The binder covered a largely helical, hydrophobic surface, edged by loops and arginines, on a DUF3703 domain-containing protein from Pseudomonadota. All structures and outcomes described here were computed, and none was confirmed by experiment.

Target sequence: MQPSLSQIYVSSLDQARQHYARGAWTEALRALEWAHIAGQASFPRHAHVHWWMLKAAWRLRDAREVLGQLWRLLLTPLGHLSGRLPRGNTGRAAVNPFRPMPLPADWPVVDAAPRHQG

Starting binder sequence: MNAILKLYDEAEEFLLEQLADSKEFAAEIMSKMDPKSPKYQALYFESKAAFKVLEKWIEAIRKLKEKAKQ

Co-folded model of the target and the binder:
């Protein structure tokens, strides 16, 4: 069964929360990259991912990631206003927030049914 | 002391890079839009406001650097 983007988002976010709770904050950020790719087309999901990335970055004491996530929280409304949401972007501070990126090598074949998401 | 100054230097450099990239992207996007459209106007004012916020963050980092030298 091919997963939807919504299913990838929910699963990846759940994994990130589990990693965060057990103190595996680097692993949490990695899971959040998938959640960002899957959820960035939805404004509330997009903002929610950046919020979790900020939390994990703070736990890691990674000043660059913290500043990057704060800036991306400010950029999220502009991204949705402009309609330019770069495909495959992980949302991490080290990547250009405006540049498309190749999907992860192990990214599943996605069910292409474009349904509304809550 | 030198470690904290290096941290502030790195933060400033990062934020300046973010500002430059964001201004370049906004210019590119808006160059392809009708300047009379409500979408153009919204993007223009919202991006200008966001750039001002980032510029204030950069200024704050610079003030922290000056205090750290004392």

The binder's first helix lay against target residues including R64, L67, W71, R84 and F98, while its second met L70, W71, L74, L78, L81 and S82. Each candidate carried substitutions in the binder and was compared with the incumbent, the best design up to that point.

The first candidate combined D to S at position 21 with A to V at position 42, and its predicted affinity was lower. Binder D21 had grazed target N96 and F98, and A42 had rested on target L81. Neither replacement held a steady contact, and binder L43 also lost L81.

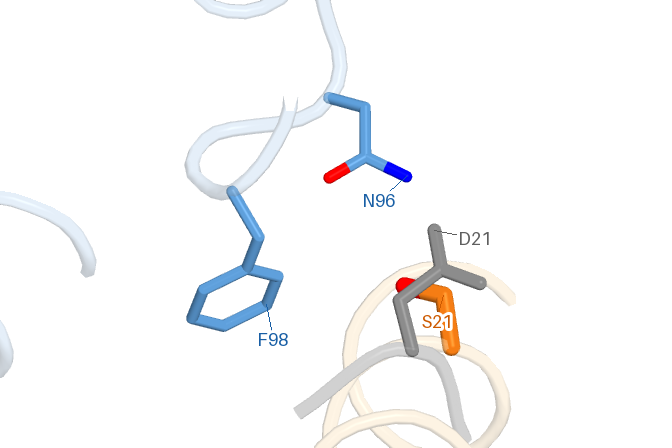
D to S at position 21 near target N96 and F98, with the old side chain gray, the new one orange and target residues blue. The close-ups each come from a single predicted structure, whose polar contacts are dashed; the text follows the consensus of the predictions, so the two can differ.

S to N at position 22, F to N at position 25 and K to L at position 32 together gave a large predicted loss, with no reliable placement of the binder. S22 had hydrogen-bonded to target W71, F25 had lain against target R84 and F98, and K32 had sat near the like-charged R84. Losing the aromatic ring was one plausible cause.

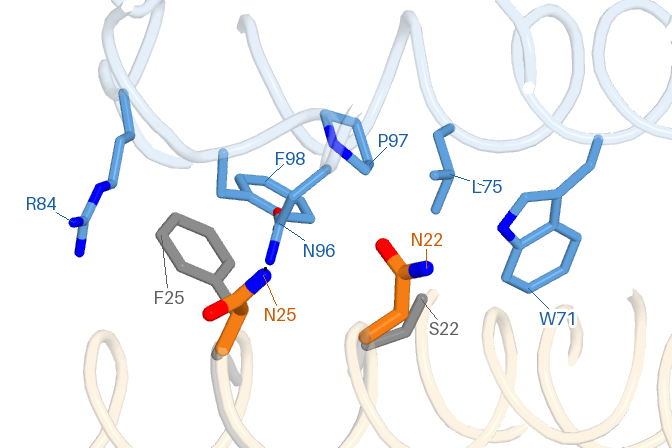
S to N at position 22 and F to N at position 25, with target W71, R84 and F98.

A candidate with I to D at position 29, A to G at position 42 and L to V at position 54 came out far behind in the prediction, and its pose was uncertain. The original residues had touched target R84, L81 and W71, respectively. Each substitution removed nonpolar surface, so their effects could not be separated.

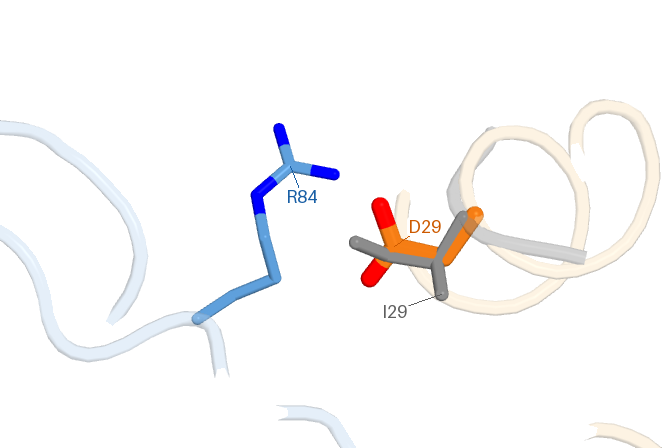
I to D at position 29 beside target R84, with the variant superimposed on the earlier pose.

F to D at position 14 was predicted to bind far worse, yielding no dependable complex. The ring had nestled among target R64, L67, G68 and A93. A short carboxylate probably could not fill this space, even with an arginine nearby.

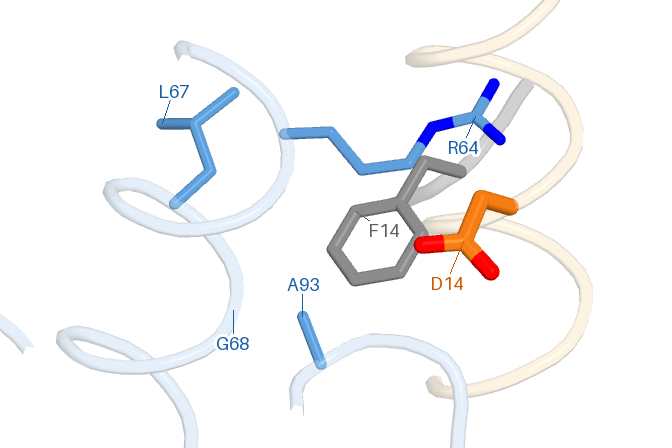
F to D at position 14 among target R64, L67, G68 and A93.

W to M at position 57 underperformed greatly in silico and left the docking unresolved. The indole had spanned target L70, W71 and L74. Methionine is also hydrophobic, which suggested that the breadth and rigidity of the ring mattered.

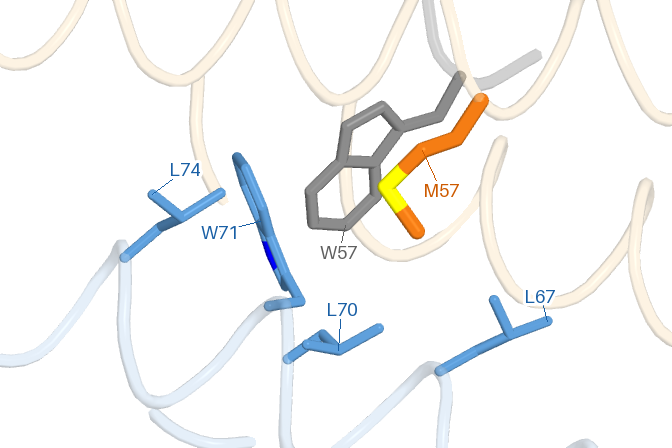
W to M at position 57, with target L67, L70, W71 and L74.

With S to G at position 22, F to Y at position 25 and L to Y at position 54, predicted affinity was much lower and no trustworthy pose emerged. Glycine removed the hydroxyl that had bonded to target W71, and it tends to weaken helices. The tyrosines added bulk and polarity where the binder had met target R84, F98 and W71. Any of these could have contributed.

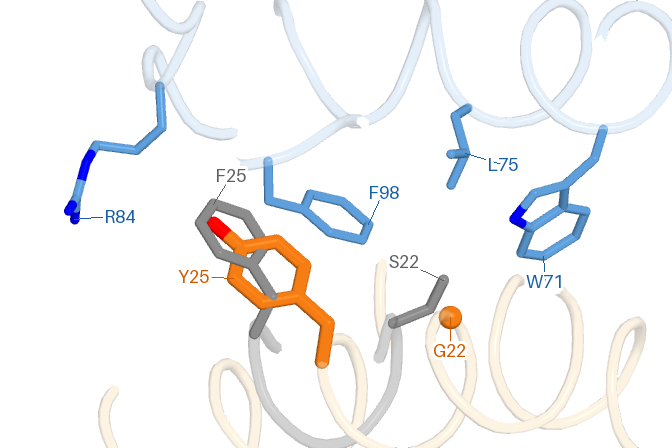
F to Y at position 25 and S to G at position 22, overlaid on the earlier pose with target W71, L75, R84 and F98.

L to K at position 43 brought a large predicted loss, and the binder could not be placed with confidence. The leucine had lain against target L81 and S82, a patch that presumably accommodated a charged side chain poorly.

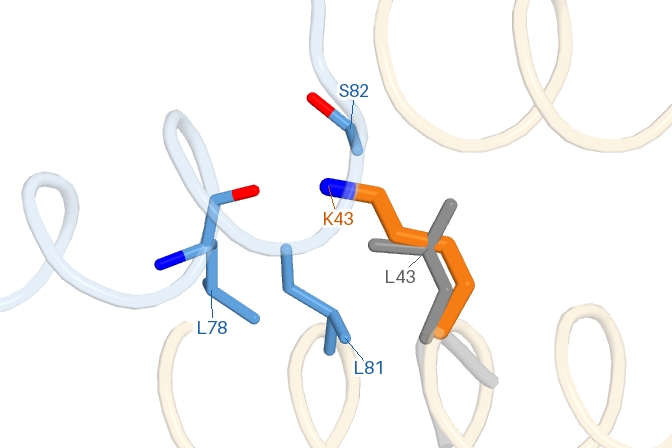
L to K at position 43, overlaid on the earlier pose with target L78, L81 and S82.

The next candidate carried L to S at position 7, F to L at position 25 and E to Q at position 46, and fell far behind in the prediction, without a credible pose. Binder L7 had only brushed target A63, and E46 had touched target L78. Removing the ring from target R84 and F98 was again a possible cause, although F25 was never changed alone.

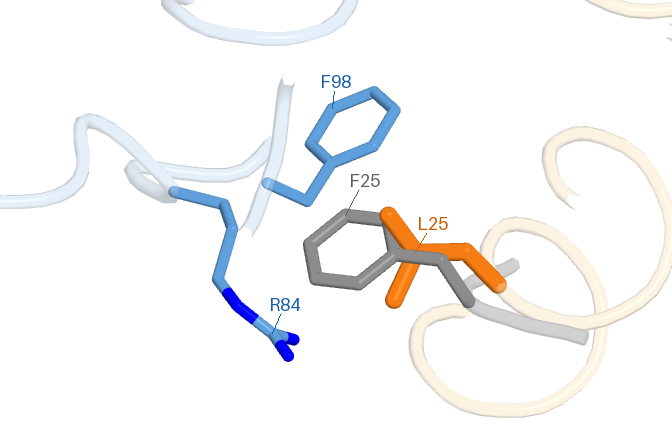
F to L at position 25 beside target R84 and F98.

E to D at position 17 was predicted to bind worse, and its placement was uncertain. Binder E17 had made no persistent target contact, so the contacts did not explain the result. Aspartate's lower helix propensity may have played a part.

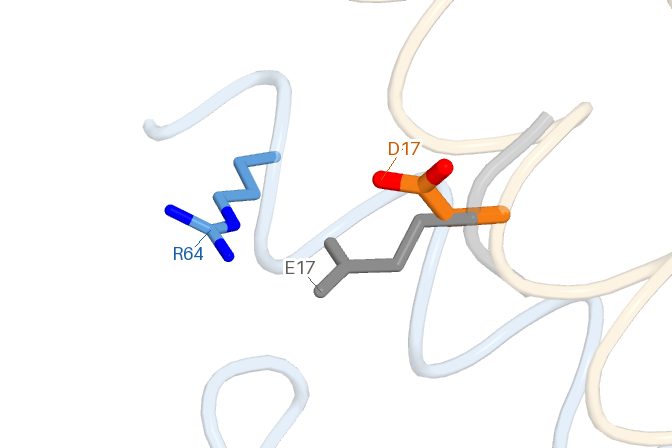
E to D at position 17 near target R64.

D to Q at position 21 produced a large predicted gain and became the incumbent. Where aspartate had barely reached target N96 and F98, glutamine settled against both, and binder Q18 gained a hydrogen bond to target R72. The longer side chain appeared better able to reach this loop.

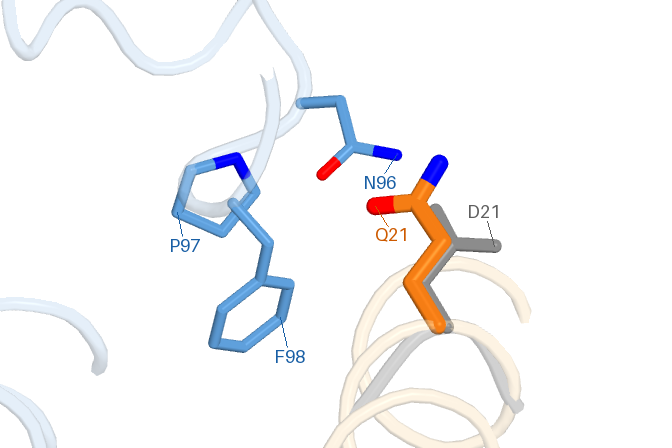
D to Q at position 21, with target N96, P97 and F98.

L to A at position 15, Q to E at position 18 and E to L at position 46 jointly underperformed by a wide margin in silico. Binder A15 scarcely reached target L67, and A42 lost target L81, although W57 picked up L67. Binder E18 stayed on target W71 and exchanged the hydrogen bond to R72 for a salt bridge, while L46 still touched target L78. The new ion pair did not offset the losses, which probably included thinner packing at position 15.

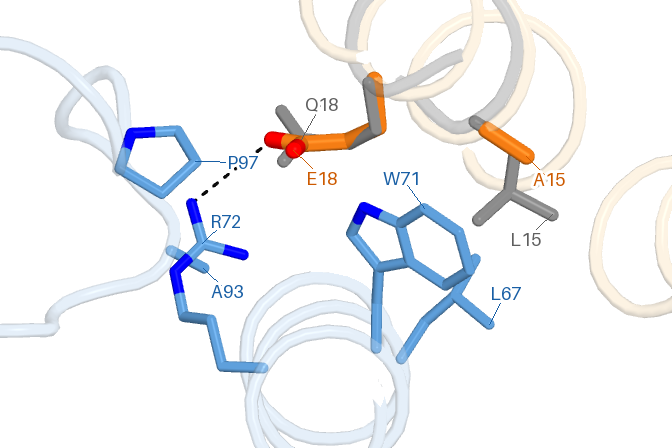
Q to E at position 18 and L to A at position 15, with target L67, W71 and R72.

F to Y at position 14, paired with I to V at position 29, came out ahead in the prediction, and both were carried forward. Tyrosine kept the ring's contacts and added hydrogen bonds to target R72 and the backbone of A93. Binder V29 remained on target R84, while E46 slipped from target L78. The new bonds offered a possible explanation, but the pairing left the credit unassigned.

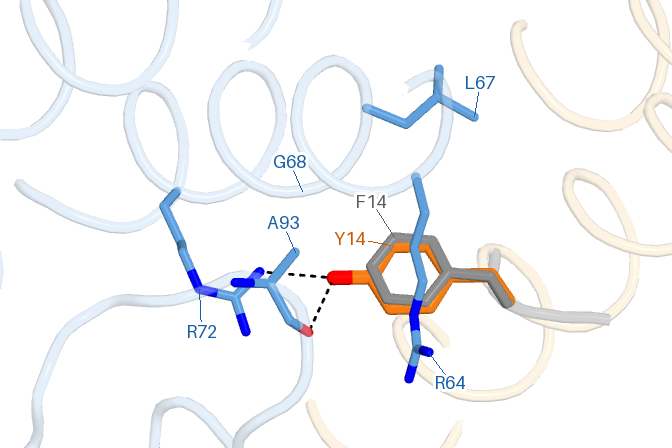
F to Y at position 14 among target R64, L67, G68, R72 and A93.

For L to Q at position 43, predicted affinity was far lower. Glutamine kept no stable contact where leucine had met target L81 and S82. Binder Q21 also lost target F98, S22 its hydrogen bond to target W71, and E28 a salt bridge with target R84. Together with the lysine result, this suggested that a nonpolar residue here helped seat the whole binder.

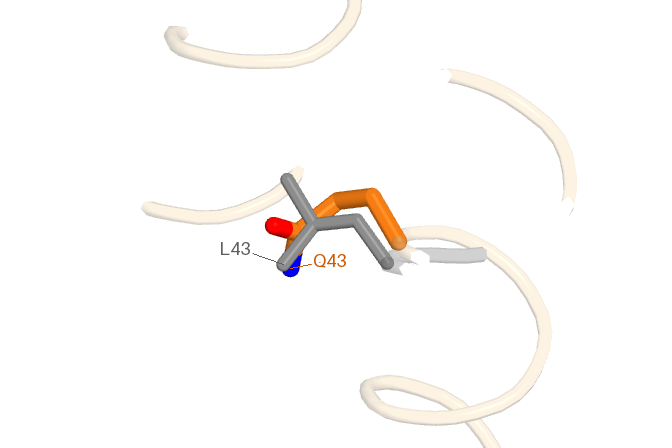
L to Q at position 43, with the old binder superimposed on the new pose and no target residue close enough to draw.

A candidate bearing A to L at position 11, A to V at position 26 and E to Y at position 46 outperformed the incumbent in silico and replaced it. Binder L11 extended a marginal touch on target L67 into packing with A63, R64 and L67, while V26 newly reached target L78. Where glutamate had skimmed the surface, Y46 lay against target L74, P77 and L78 and hydrogen-bonded to the L74 backbone. Binder F25 gained target L78 and V29 gained S82, although Y14 lost L67. Fuller coverage of the hydrophobic face was the likely shared benefit.

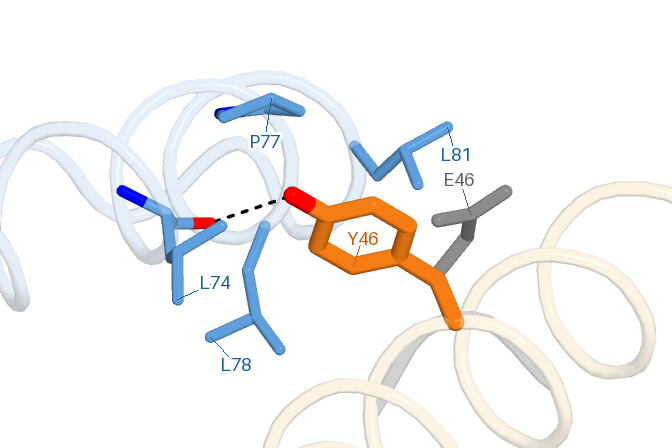
E to Y at position 46, with target L74, P77, L78 and L81.

Q to K at position 21 with L to I at position 54 left predicted affinity about the same, and the incumbent stood. Lysine still met target N96 and F98, and isoleucine still met W71, although binder F25 and V26 lost target L78. Both replacements roughly preserved side-chain size, which may explain the tolerance.

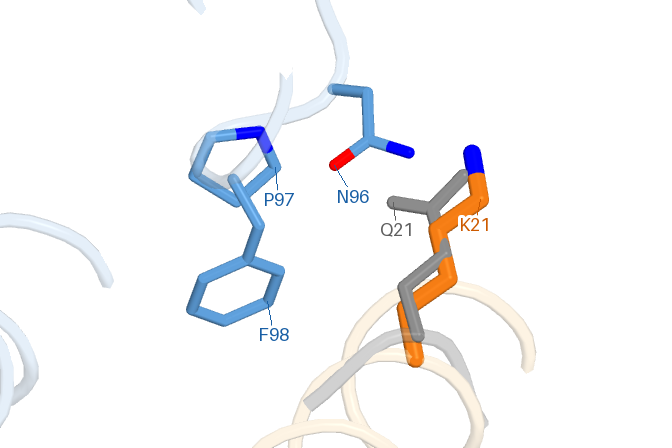
Q to K at position 21, with target N96, P97 and F98.

L to I at position 7 and K to E at position 32 came out level in the prediction and were not retained. Binder I7 lost a faint contact with target A63, while E32 turned a like-charge encounter with target R84 into a salt bridge. Exposed ion pairs often yield little because water competes for both partners.

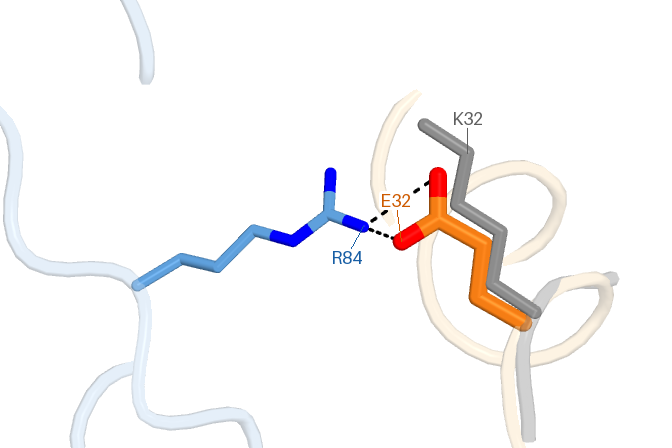
K to E at position 32 beside target R84.

A to V at position 42 together with L to F at position 43 was predicted to bind about as well as the incumbent, which was kept. Valine maintained the contact with target L81. Phenylalanine reached target L78, L81 and S82, whereas leucine in this incumbent touched only L78, and binder S47 gained L78 too. However, binder F25 lost L78 and S82, and V26 lost L78, so packing seemed merely redistributed.

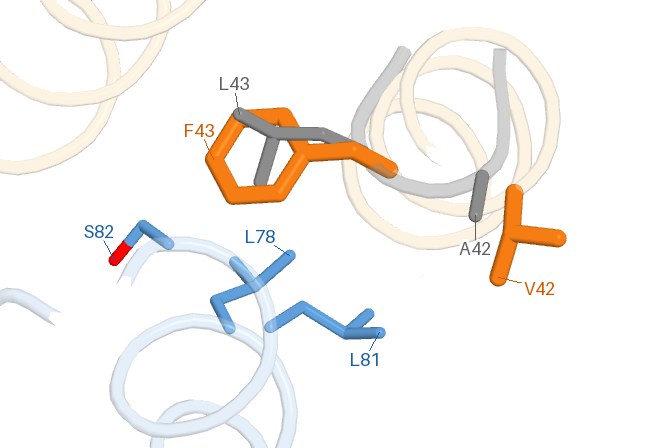
L to F at position 43 and A to V at position 42, with target L78, L81 and S82.

Y to F at position 14 with F to W at position 51 performed comparably in silico and was not adopted. Binder F14 gave up the hydrogen bonds to target R72 and A93 but regained L67. Binder W51 only grazed target W71, against which F51 had rested, and S22 lost its bond to W71. The ring at position 14 therefore appeared more important than its hydroxyl.

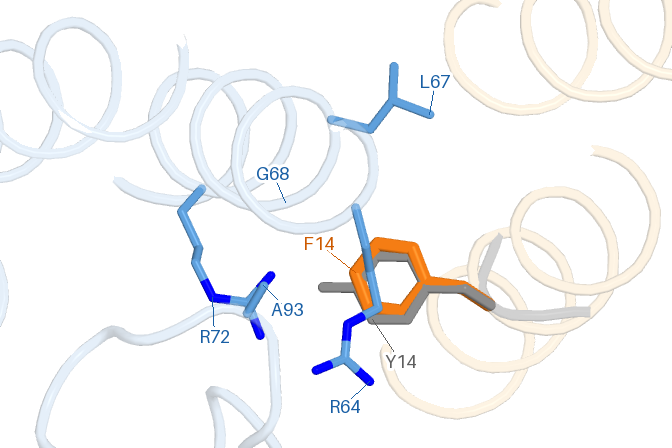
Y to F at position 14, with target R64, L67, G68, R72 and A93.

Q to L at position 21 gave neither a clear predicted gain nor a clear loss, leaving the incumbent in place. Leucine contacted target N96 and F98 as glutamine and lysine had, suggesting that reach mattered more than a particular polar group.

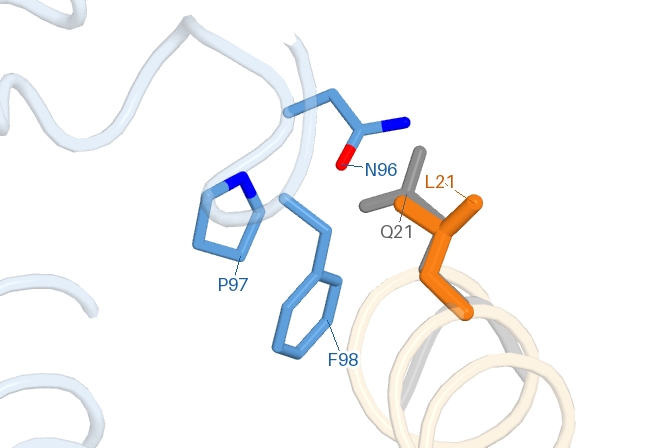
Q to L at position 21, with target N96, P97 and F98.

The best design overall carried L11, Y14, Q21, V26, V29 and Y46 in place of the starting residues. It was predicted to bind far better than the start, with a confidently modelled interface.

Final binder sequence: MNAILKLYDELEEYLLEQLAQSKEFVAEVMSKMDPKSPKYQALYFYSKAAFKVLEKWIEAIRKLKEKAKQ

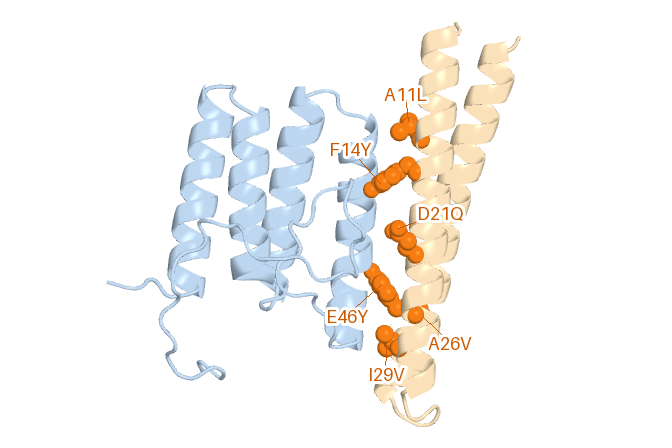
The whole final complex, with the target pale blue, the binder pale orange and side chains that differ from the start as orange spheres.

For this target, the predictions favored broad nonpolar coverage from both binder helices. Single substitutions gave the clearest guidance: an aromatic ring at position 14 near target R64, G68 and A93, tryptophan at 57 across target L70, W71 and L74, and a hydrophobic residue at 43 by the target's L78 to S82 stretch. Position 21 suited glutamine, leucine or lysine, each able to reach target N96 and F98. Combined substitutions, less decisively, supported adding binder L11, V26 and Y46 and preserving L15, S22, F25 and a leucine or isoleucine at 54.

The predictions disfavored aspartate at binder positions 14, 17 and 21, methionine at 57, and lysine or glutamine at 43. Candidates with new salt bridges to target R72 or R84 showed no predicted gain, so filling the hydrophobic surface appeared more useful than pairing the charges at its rim.